Interviewer: How does a small helical protein cover a surface where greasy and aromatic side chains are mixed with histidines and charges? That is the problem posed by low calcium response locus protein H from Yersinia pestis.

The target sequence is: MQQETTDTQEYQLAMESFLKGGGTIAMLNEISSDTLEQLYSLAFNQYQSGKYEDAHKVFQALCVLDHYDSRFFLGLGACRQAMGQYDLAIHSYSYGAIMDIKEPRFPFHAAECLLQKGELAEAESGLFLAQELIADKTEFKELSTRVSSMLEAIKLKKEMEHECVDNP

The starting minibinder, 73 residues long, is: SLRAEAQATFARFKRAALEAGASEDDRRLIANVDFFLRNSGVDDPIPLMPIMVVLDRYMEEIERRVANGEDPD

Computed backbone of the complex, before any changes:
């Protein structure tokens, strides 16, 4: 009764301490890194095949099993974005961005979702952040081009909105 | 709540980084967290405990740099 509630609180505090200390649920269940890589490959292949709901389930499990691996949150976000779940996709990308602060794909894809939501100012902010993370790195040259194209599209959309309001 | 704790941890990190002279990595982390906190919504069941661990680790690194008299990089 009261004792059961206290025991639940003690387990929750112990779990929080373990997870904050670098522990993962995969470790608690003795799930090897090789197994996690096999599941990641499965989810990746499902996503590439357009099986977004199936991939989503596997990425979601991966995020629970290893909450420190940013790749899993990138994949989860990509599935949610492909299914039109833009708010949930942005939440997945936000977690990944904190775990991997140098990865420009998190703010870039979050900006794509914000554009679909009509949030032009926040989309622009995400694109500037991606641009800064890309800098001059050649491995991100294609992404840099996409960022520039989207920034130009936002500029044009803002100009169209102003012209519609007050044109004598 | 865990979201409120994450926000408080971030506020402490932001303050410490600005006082110590923010490095490029510090500025990138601040910008990332600001952007995503504005845009992640209120009730997402994101596991916030690992986020607090990551921010606390960056705080420890800033404190280590200040204690050693190192310049930001």
């Amino acid at each position: 009764m009261q004792q059961e509630t206290t025991d639940t609180q003690e387990y929750q505090l112990a779990m929080e301490s373990f997870l904050k200390g670098g522990g993962t649920i995969a470790m608690l269940n003795e799930i090897s890194s090789d197994t996690l890589e096999q599941l990641y490959s499965l989810a990746f292949n499902q996503y590439q095949s357009g099986k977004y709901e199936d991939a989503h389930k596997v990425f979601q499990a991966l995020c629970v099993l290893d909450h420190y691996d940013s790749r899993f949150f990138l994949g989860l976000g990509a599935c949610r974005q492909a299914m039109g779940q833009y708010d949930l996709a942005i939440h997945s990308y936000s977690y990944g961005a904190i775990m991997d602060i140098k990865e420009p794909r998190f703010p870039f894809h979050a900006a794509e979702c914000l554009l679909q939501k009509g949030e032009l100012a926040e989309a622009e902010s995400g694109l500037f952040l991606a641009q800064e993370l890309i800098a001059d790195k050649t491995e991100f040259k294609e992404l840099s081009t996409r960022v520039s194209s989207m920034l130009e599209a936002i500029k044009l959309k803002k100009e169209m909105e102003h012209e519609c309001v007050d044109n004598p | 709540s865990l979201r409120a704790e994450a926000q408080a941890t971030f506020a402490r990190f932001k303050r410490a980084a600005l006082e110590a002279g923010a490095s490029e990595d510090d500025r990138r982390l601040i910008a990332n967290v600001d952007f995503f906190l504005r845009n992640s919504g209120v009730d997402d069941p994101i596991p916030l405990m690992p986020i607090m661990v990551v921010l606390d680790r960056y705080m420890e690194e800033i404190e280590r740099r200040v204690a050693n008299g190192e310049d930001p990089d």

Designer: The binder presents helices 2 and 3 and the loop between them. Every structure here, and every gain, loss or neutral result, is a computational estimate rather than a measurement. Each trial is compared with the reference, the best design so far.

Interviewer: Begin with G41P, in the binder's loop. The glycine only grazes target H91.

Designer: Predicted affinity rises sharply, and this becomes the reference. The proline rests against H91, while binder N32 moves its hydrogen bond from the backbone of target I101 to that of A97. The ring probably both adds contact surface and restrains a flexible loop.

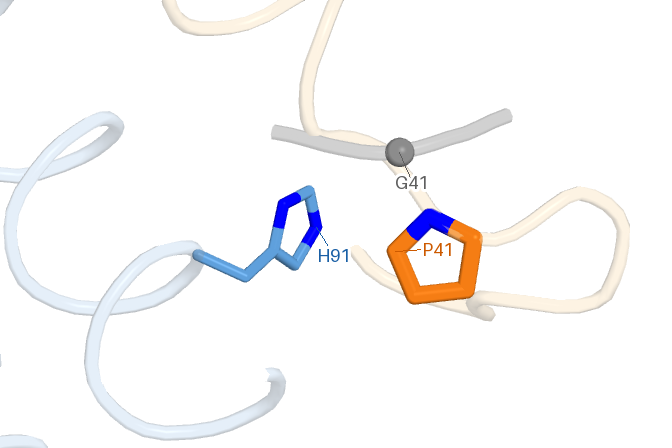
G41P beside target H91, with the old side chain gray, the new one orange and target residues blue. Here and below, any dashes link polar atoms that lie close in one sampled model; the text counts only contacts that most of the models share.

Interviewer: What about I46Y? This helix 3 isoleucine lies against target H91 and Y95.

Designer: It is expected to hurt badly, so isoleucine stays. Tyrosine keeps those neighbours and reaches target F73, but the binder shifts, and its V33 loses target I98. The larger ring seems to fit only at a cost to helix 2.

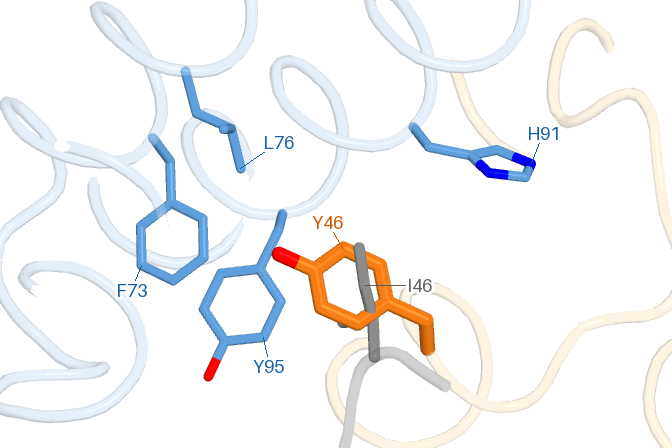
I46Y with target F73, L76, H91 and Y95.

Interviewer: A turn further along, P50Y replaces a proline touching target H67 and Y68.

Designer: Predicted affinity falls steeply, and the mutation is dropped. Tyrosine hydrogen-bonds to target H67 and meets F73 and Y95, yet the binder moves, leaving its R28 near the like charges of target K102 and K137. Local gains apparently cannot pay for accommodating so much bulk.

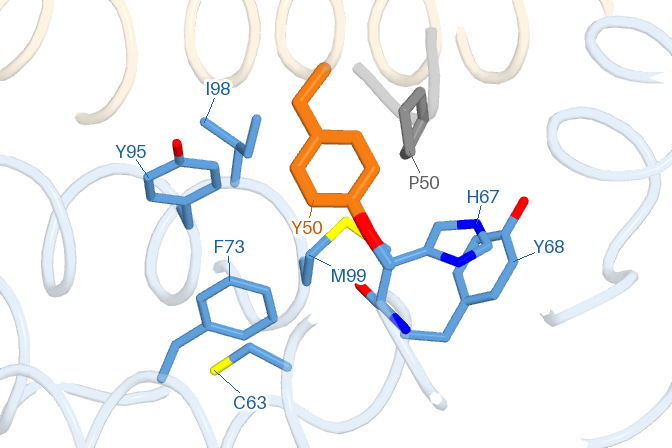
P50Y among target residues including H67, Y68, F73 and Y95.

Interviewer: On helix 2, R28I changes an arginine that leans on target I101 and L133.

Designer: That is expected to help slightly, and it joins the reference. Isoleucine keeps only the I101 contact, while binder L29 picks up target I98. Removing a positive charge near target K102 may contribute.

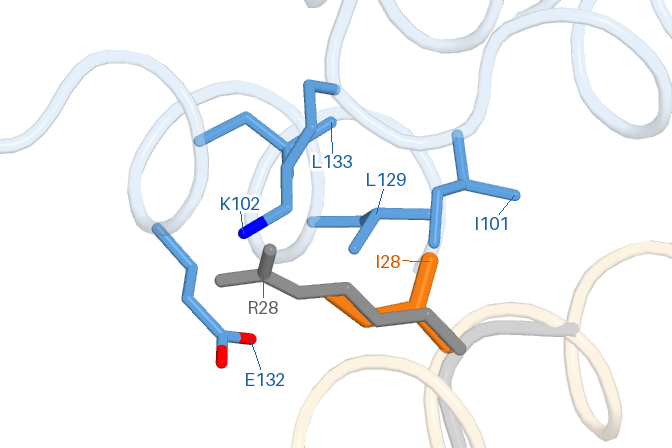
R28I with target I101, K102, L129, E132 and L133.

Interviewer: How does P47L fare? The proline, early in helix 3, contacts target H67.

Designer: There is a large fall in predicted affinity, so proline remains. Leucine lies against target H91, S94 and Y95, the binder repositions, and its L29 leaves target I98. Proline's compact, rigid ring may set how this helix approaches the surface.

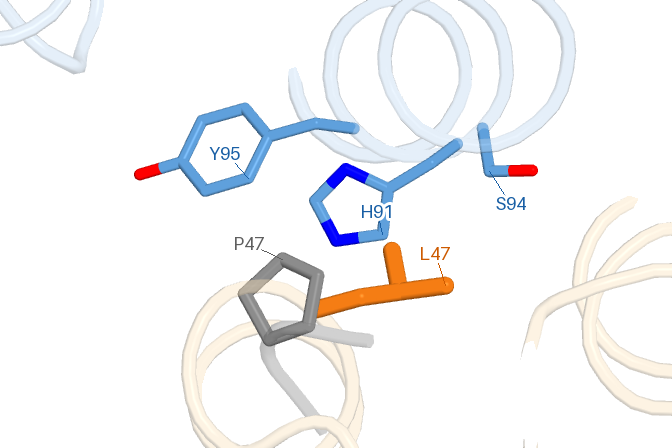
P47L near target H91, S94 and Y95, with the old binder laid onto the new pose.

Interviewer: M49Y exchanges a helix 3 methionine resting on target L19 and K20.

Designer: Predicted affinity holds about level, and the reference stands. Tyrosine keeps L19 and gives up K20 for packing and a hydrogen bond with target H67, which looks like an even trade.

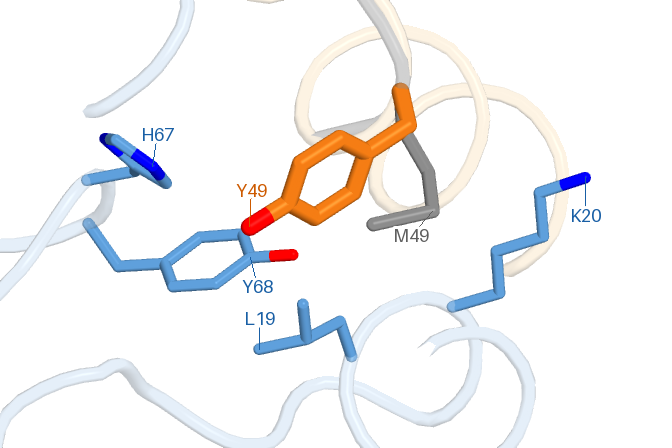
M49Y with target L19, K20, H67 and Y68.

Interviewer: And P47H, putting a polar ring in place of that proline beside target H67?

Designer: It is expected to hurt, and is not kept. Histidine hydrogen-bonds to target H91 and touches Y95, but the binder again shifts and its L29 loses target I98. Since polar and greasy replacements both do this, shape or backbone geometry probably matters more than polarity.

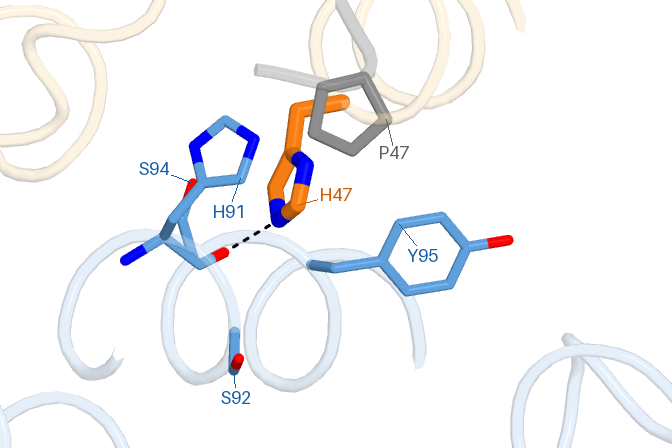
P47H near target H91, S92, S94 and Y95, with the old binder laid onto the new pose.

Interviewer: What does I28Y do, where the binder's isoleucine touches target I101?

Designer: Predicted affinity hardly moves, so isoleucine is retained. Tyrosine spreads across target I101, K102, L129, E132 and L133 and hydrogen-bonds to E132. The contacts alone do not explain why that brings no gain, though stripping water from charged groups has a price.

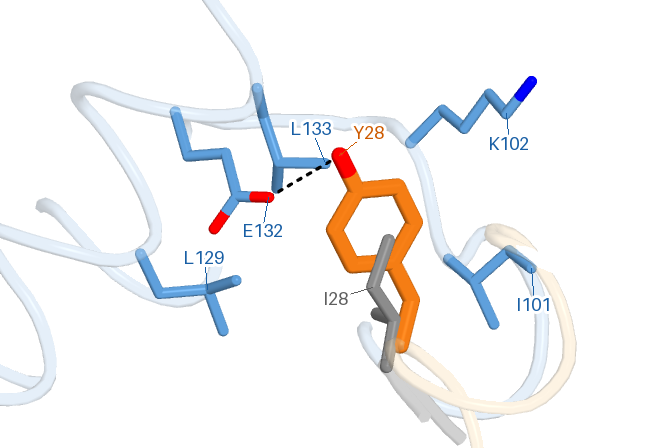
I28Y with target I101, K102, L129, E132 and L133.

Interviewer: E24T/P50G changes both interface helices. Binder E24 sits near the like charge of target E132, and P50 contacts target H67 and Y68.

Designer: Predicted affinity rises slightly, and both mutations enter the reference. Threonine just brushes E132, and glycine only skims target H67, Y68, Y95 and M99. Salt bridges appear from binder E5 to target K20 and from binder R27 to target E132. Less repulsion or less crowding could be responsible, but neither mutation is tested alone.

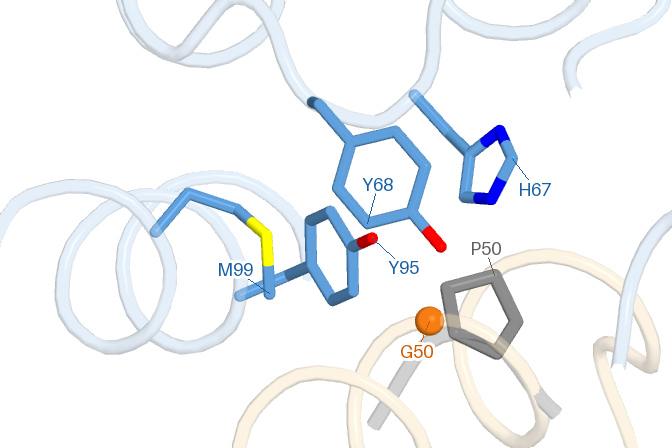
P50G with target H67, Y68, Y95 and M99.

Interviewer: Y58F removes the hydroxyl from a helix 3 tyrosine lying on target I101.

Designer: The expected effect is neutral, and tyrosine stays. Phenylalanine covers I101 too, suggesting that the ring makes this contact and the hydroxyl adds little.

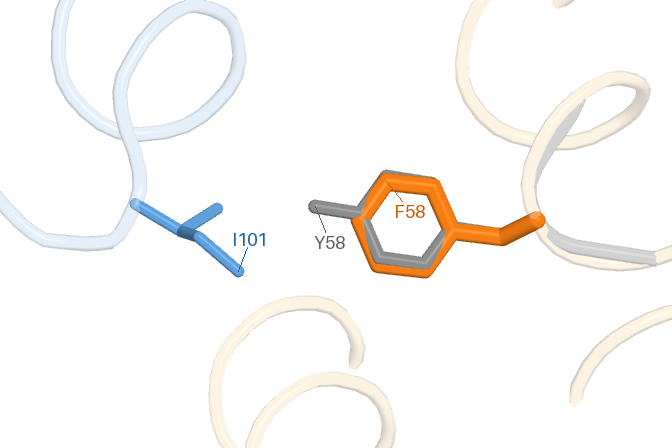
Y58F beside target I101.

Interviewer: Consider F36M. This helix 2 phenylalanine sits among target H91, S94, Y95 and I98.

Designer: Predicted affinity is essentially unchanged, as is the reference. Methionine holds S94 and I98, while binder F35 gains target A110 and the backbone of binder N39 hydrogen-bonds to target H91. Those adjustments may make up for the missing ring.

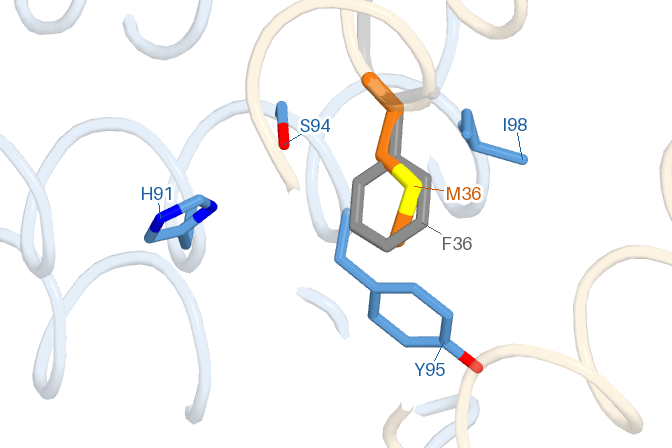
F36M with target H91, S94, Y95 and I98.

Interviewer: And F36S, with a small polar side chain facing the same patch?

Designer: That too leaves predicted affinity about the same, and phenylalanine is kept. Serine still touches target S94 and I98, although binder F35 loses target L114 and binder R27 loses its salt bridge. For all its contacts, the aromatic ring appears dispensable.

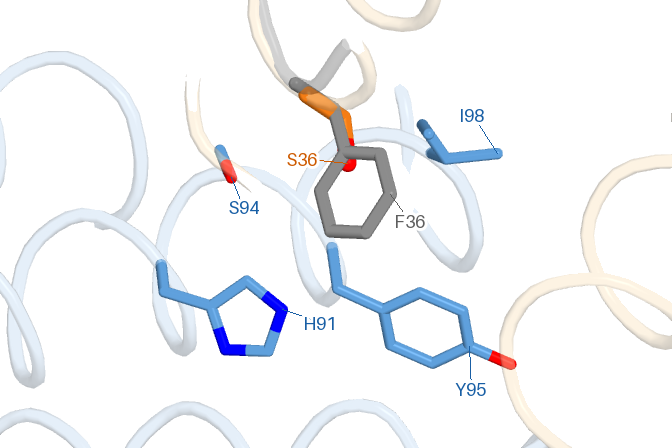
F36S with target H91, S94, Y95 and I98.

Interviewer: G50V adds a branched side chain where the binder's glycine skims target H67, Y68, Y95 and M99.

Designer: Predicted affinity falls, so glycine remains. Valine presses on target L19, Y68, Y95 and M99, but binder E5 and M49 both lose target K20, and binder V53 loses target G22. Together with the tyrosine result, this suggests that helix 3 has little room here.

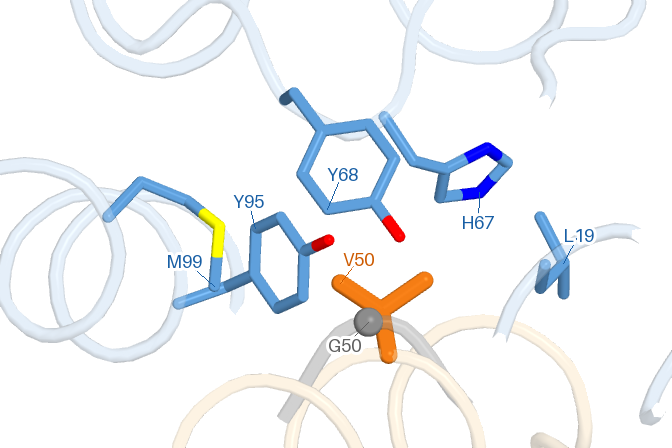
G50V with target L19, H67, Y68, Y95 and M99.

Interviewer: Next door is M49W. The methionine now spans target E16, L19 and K20.

Designer: It is expected neither to help nor to hurt, and is not adopted. Tryptophan covers the same residues, while binder E5 loses its salt bridge. This position seems to have room for large rings without rewarding them.

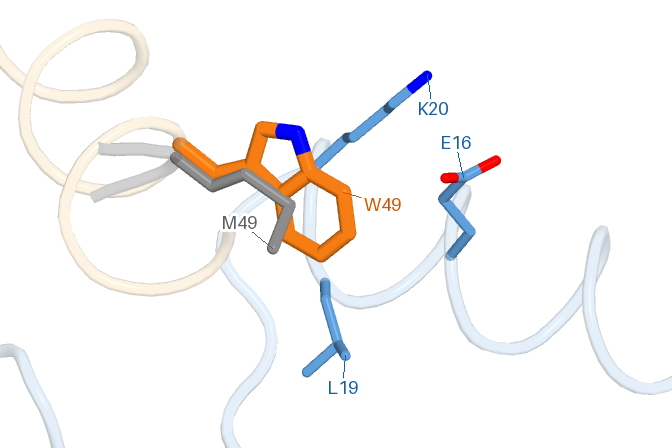
M49W with target E16, L19 and K20.

Interviewer: I46L moves a branch point. In the current reference, the isoleucine touches target I25 and H67.

Designer: Predicted affinity stays level, and isoleucine stays too. Leucine retains both contacts and adds target L19 and V64. A similarly sized aliphatic group apparently fits where tyrosine does not, although those trials use different references.

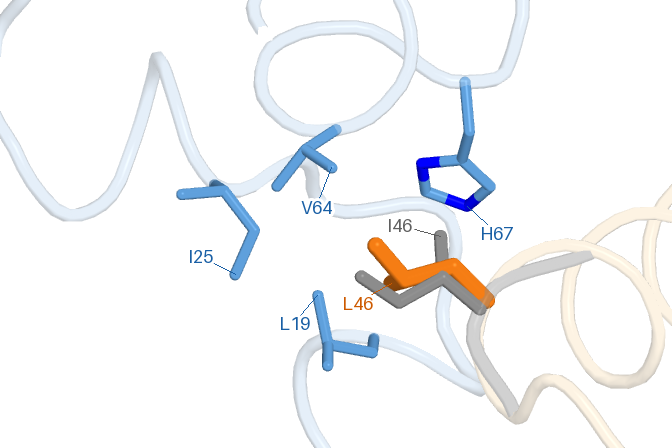
I46L with target L19, I25, V64 and H67.

Interviewer: What about R38H/D44H? Binder R38, on helix 2, forms a salt bridge with target E122, and D44, in the loop, hydrogen-bonds to target H91.

Designer: Together they make little difference to predicted affinity, and neither is carried forward. Binder H38 has no consistent partner and H44 only grazes H91, while binder L29 and S40 gain contact with target I101 and H91 respectively. The lost polar links may be worth little in competition with water, or the new packing may compensate.

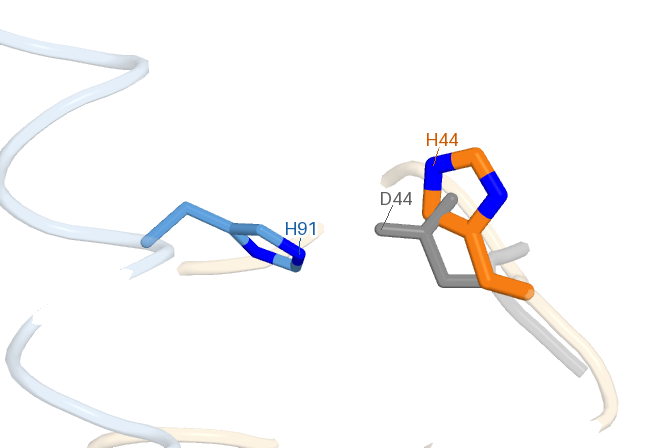
D44H beside target H91.

Interviewer: Which design comes out best overall?

Designer: The one carrying E24T/R28I/G41P/P50G. Its predicted affinity is far above that of the start, and its interface is modelled with confidence.

Its sequence is: SLRAEAQATFARFKRAALEAGASTDDRILIANVDFFLRNSPVDDPIPLMGIMVVLDRYMEEIERRVANGEDPD

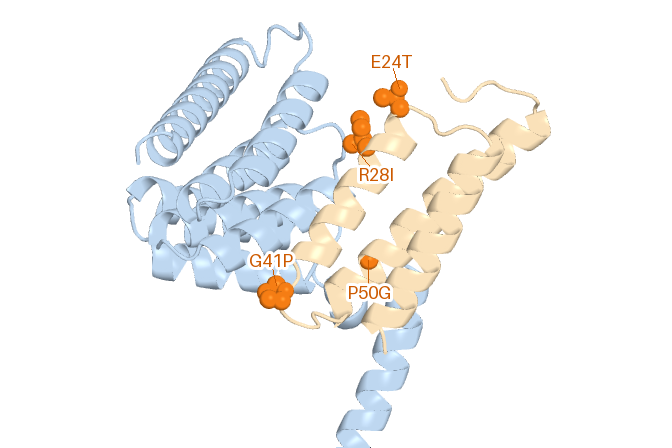
The whole final complex, with the target pale blue, the binder pale orange and side chains that differ from the start as orange spheres.

Interviewer: So what does this target want from a binder?

Designer: The predictions favor a restrained loop and a closely seated helix 3. On the binder, that means proline at 41 against target H91, the clearest single gain, and proline at 47. They also favor isoleucine or leucine at 46 and a compact residue at 50. There are slight preferences for isoleucine over arginine at 28, and for threonine at 24 paired with glycine at 50.

The modelled interface also rests on binder F35 against target I90 and L114, binder V33 and I51 against target I98, binder V54 against target M99, and the hydrogen bond from binder N32 to the backbone of target A97. No trial tests those positions. Binder positions 36, 49 and 58 tolerate the replacements tried.

What the predictions disfavor is tyrosine at binder position 46, leucine or histidine at 47, and tyrosine or valine at 50. Each makes new local contacts while others are lost elsewhere, so added bulk at these positions should be judged by how the whole binder sits.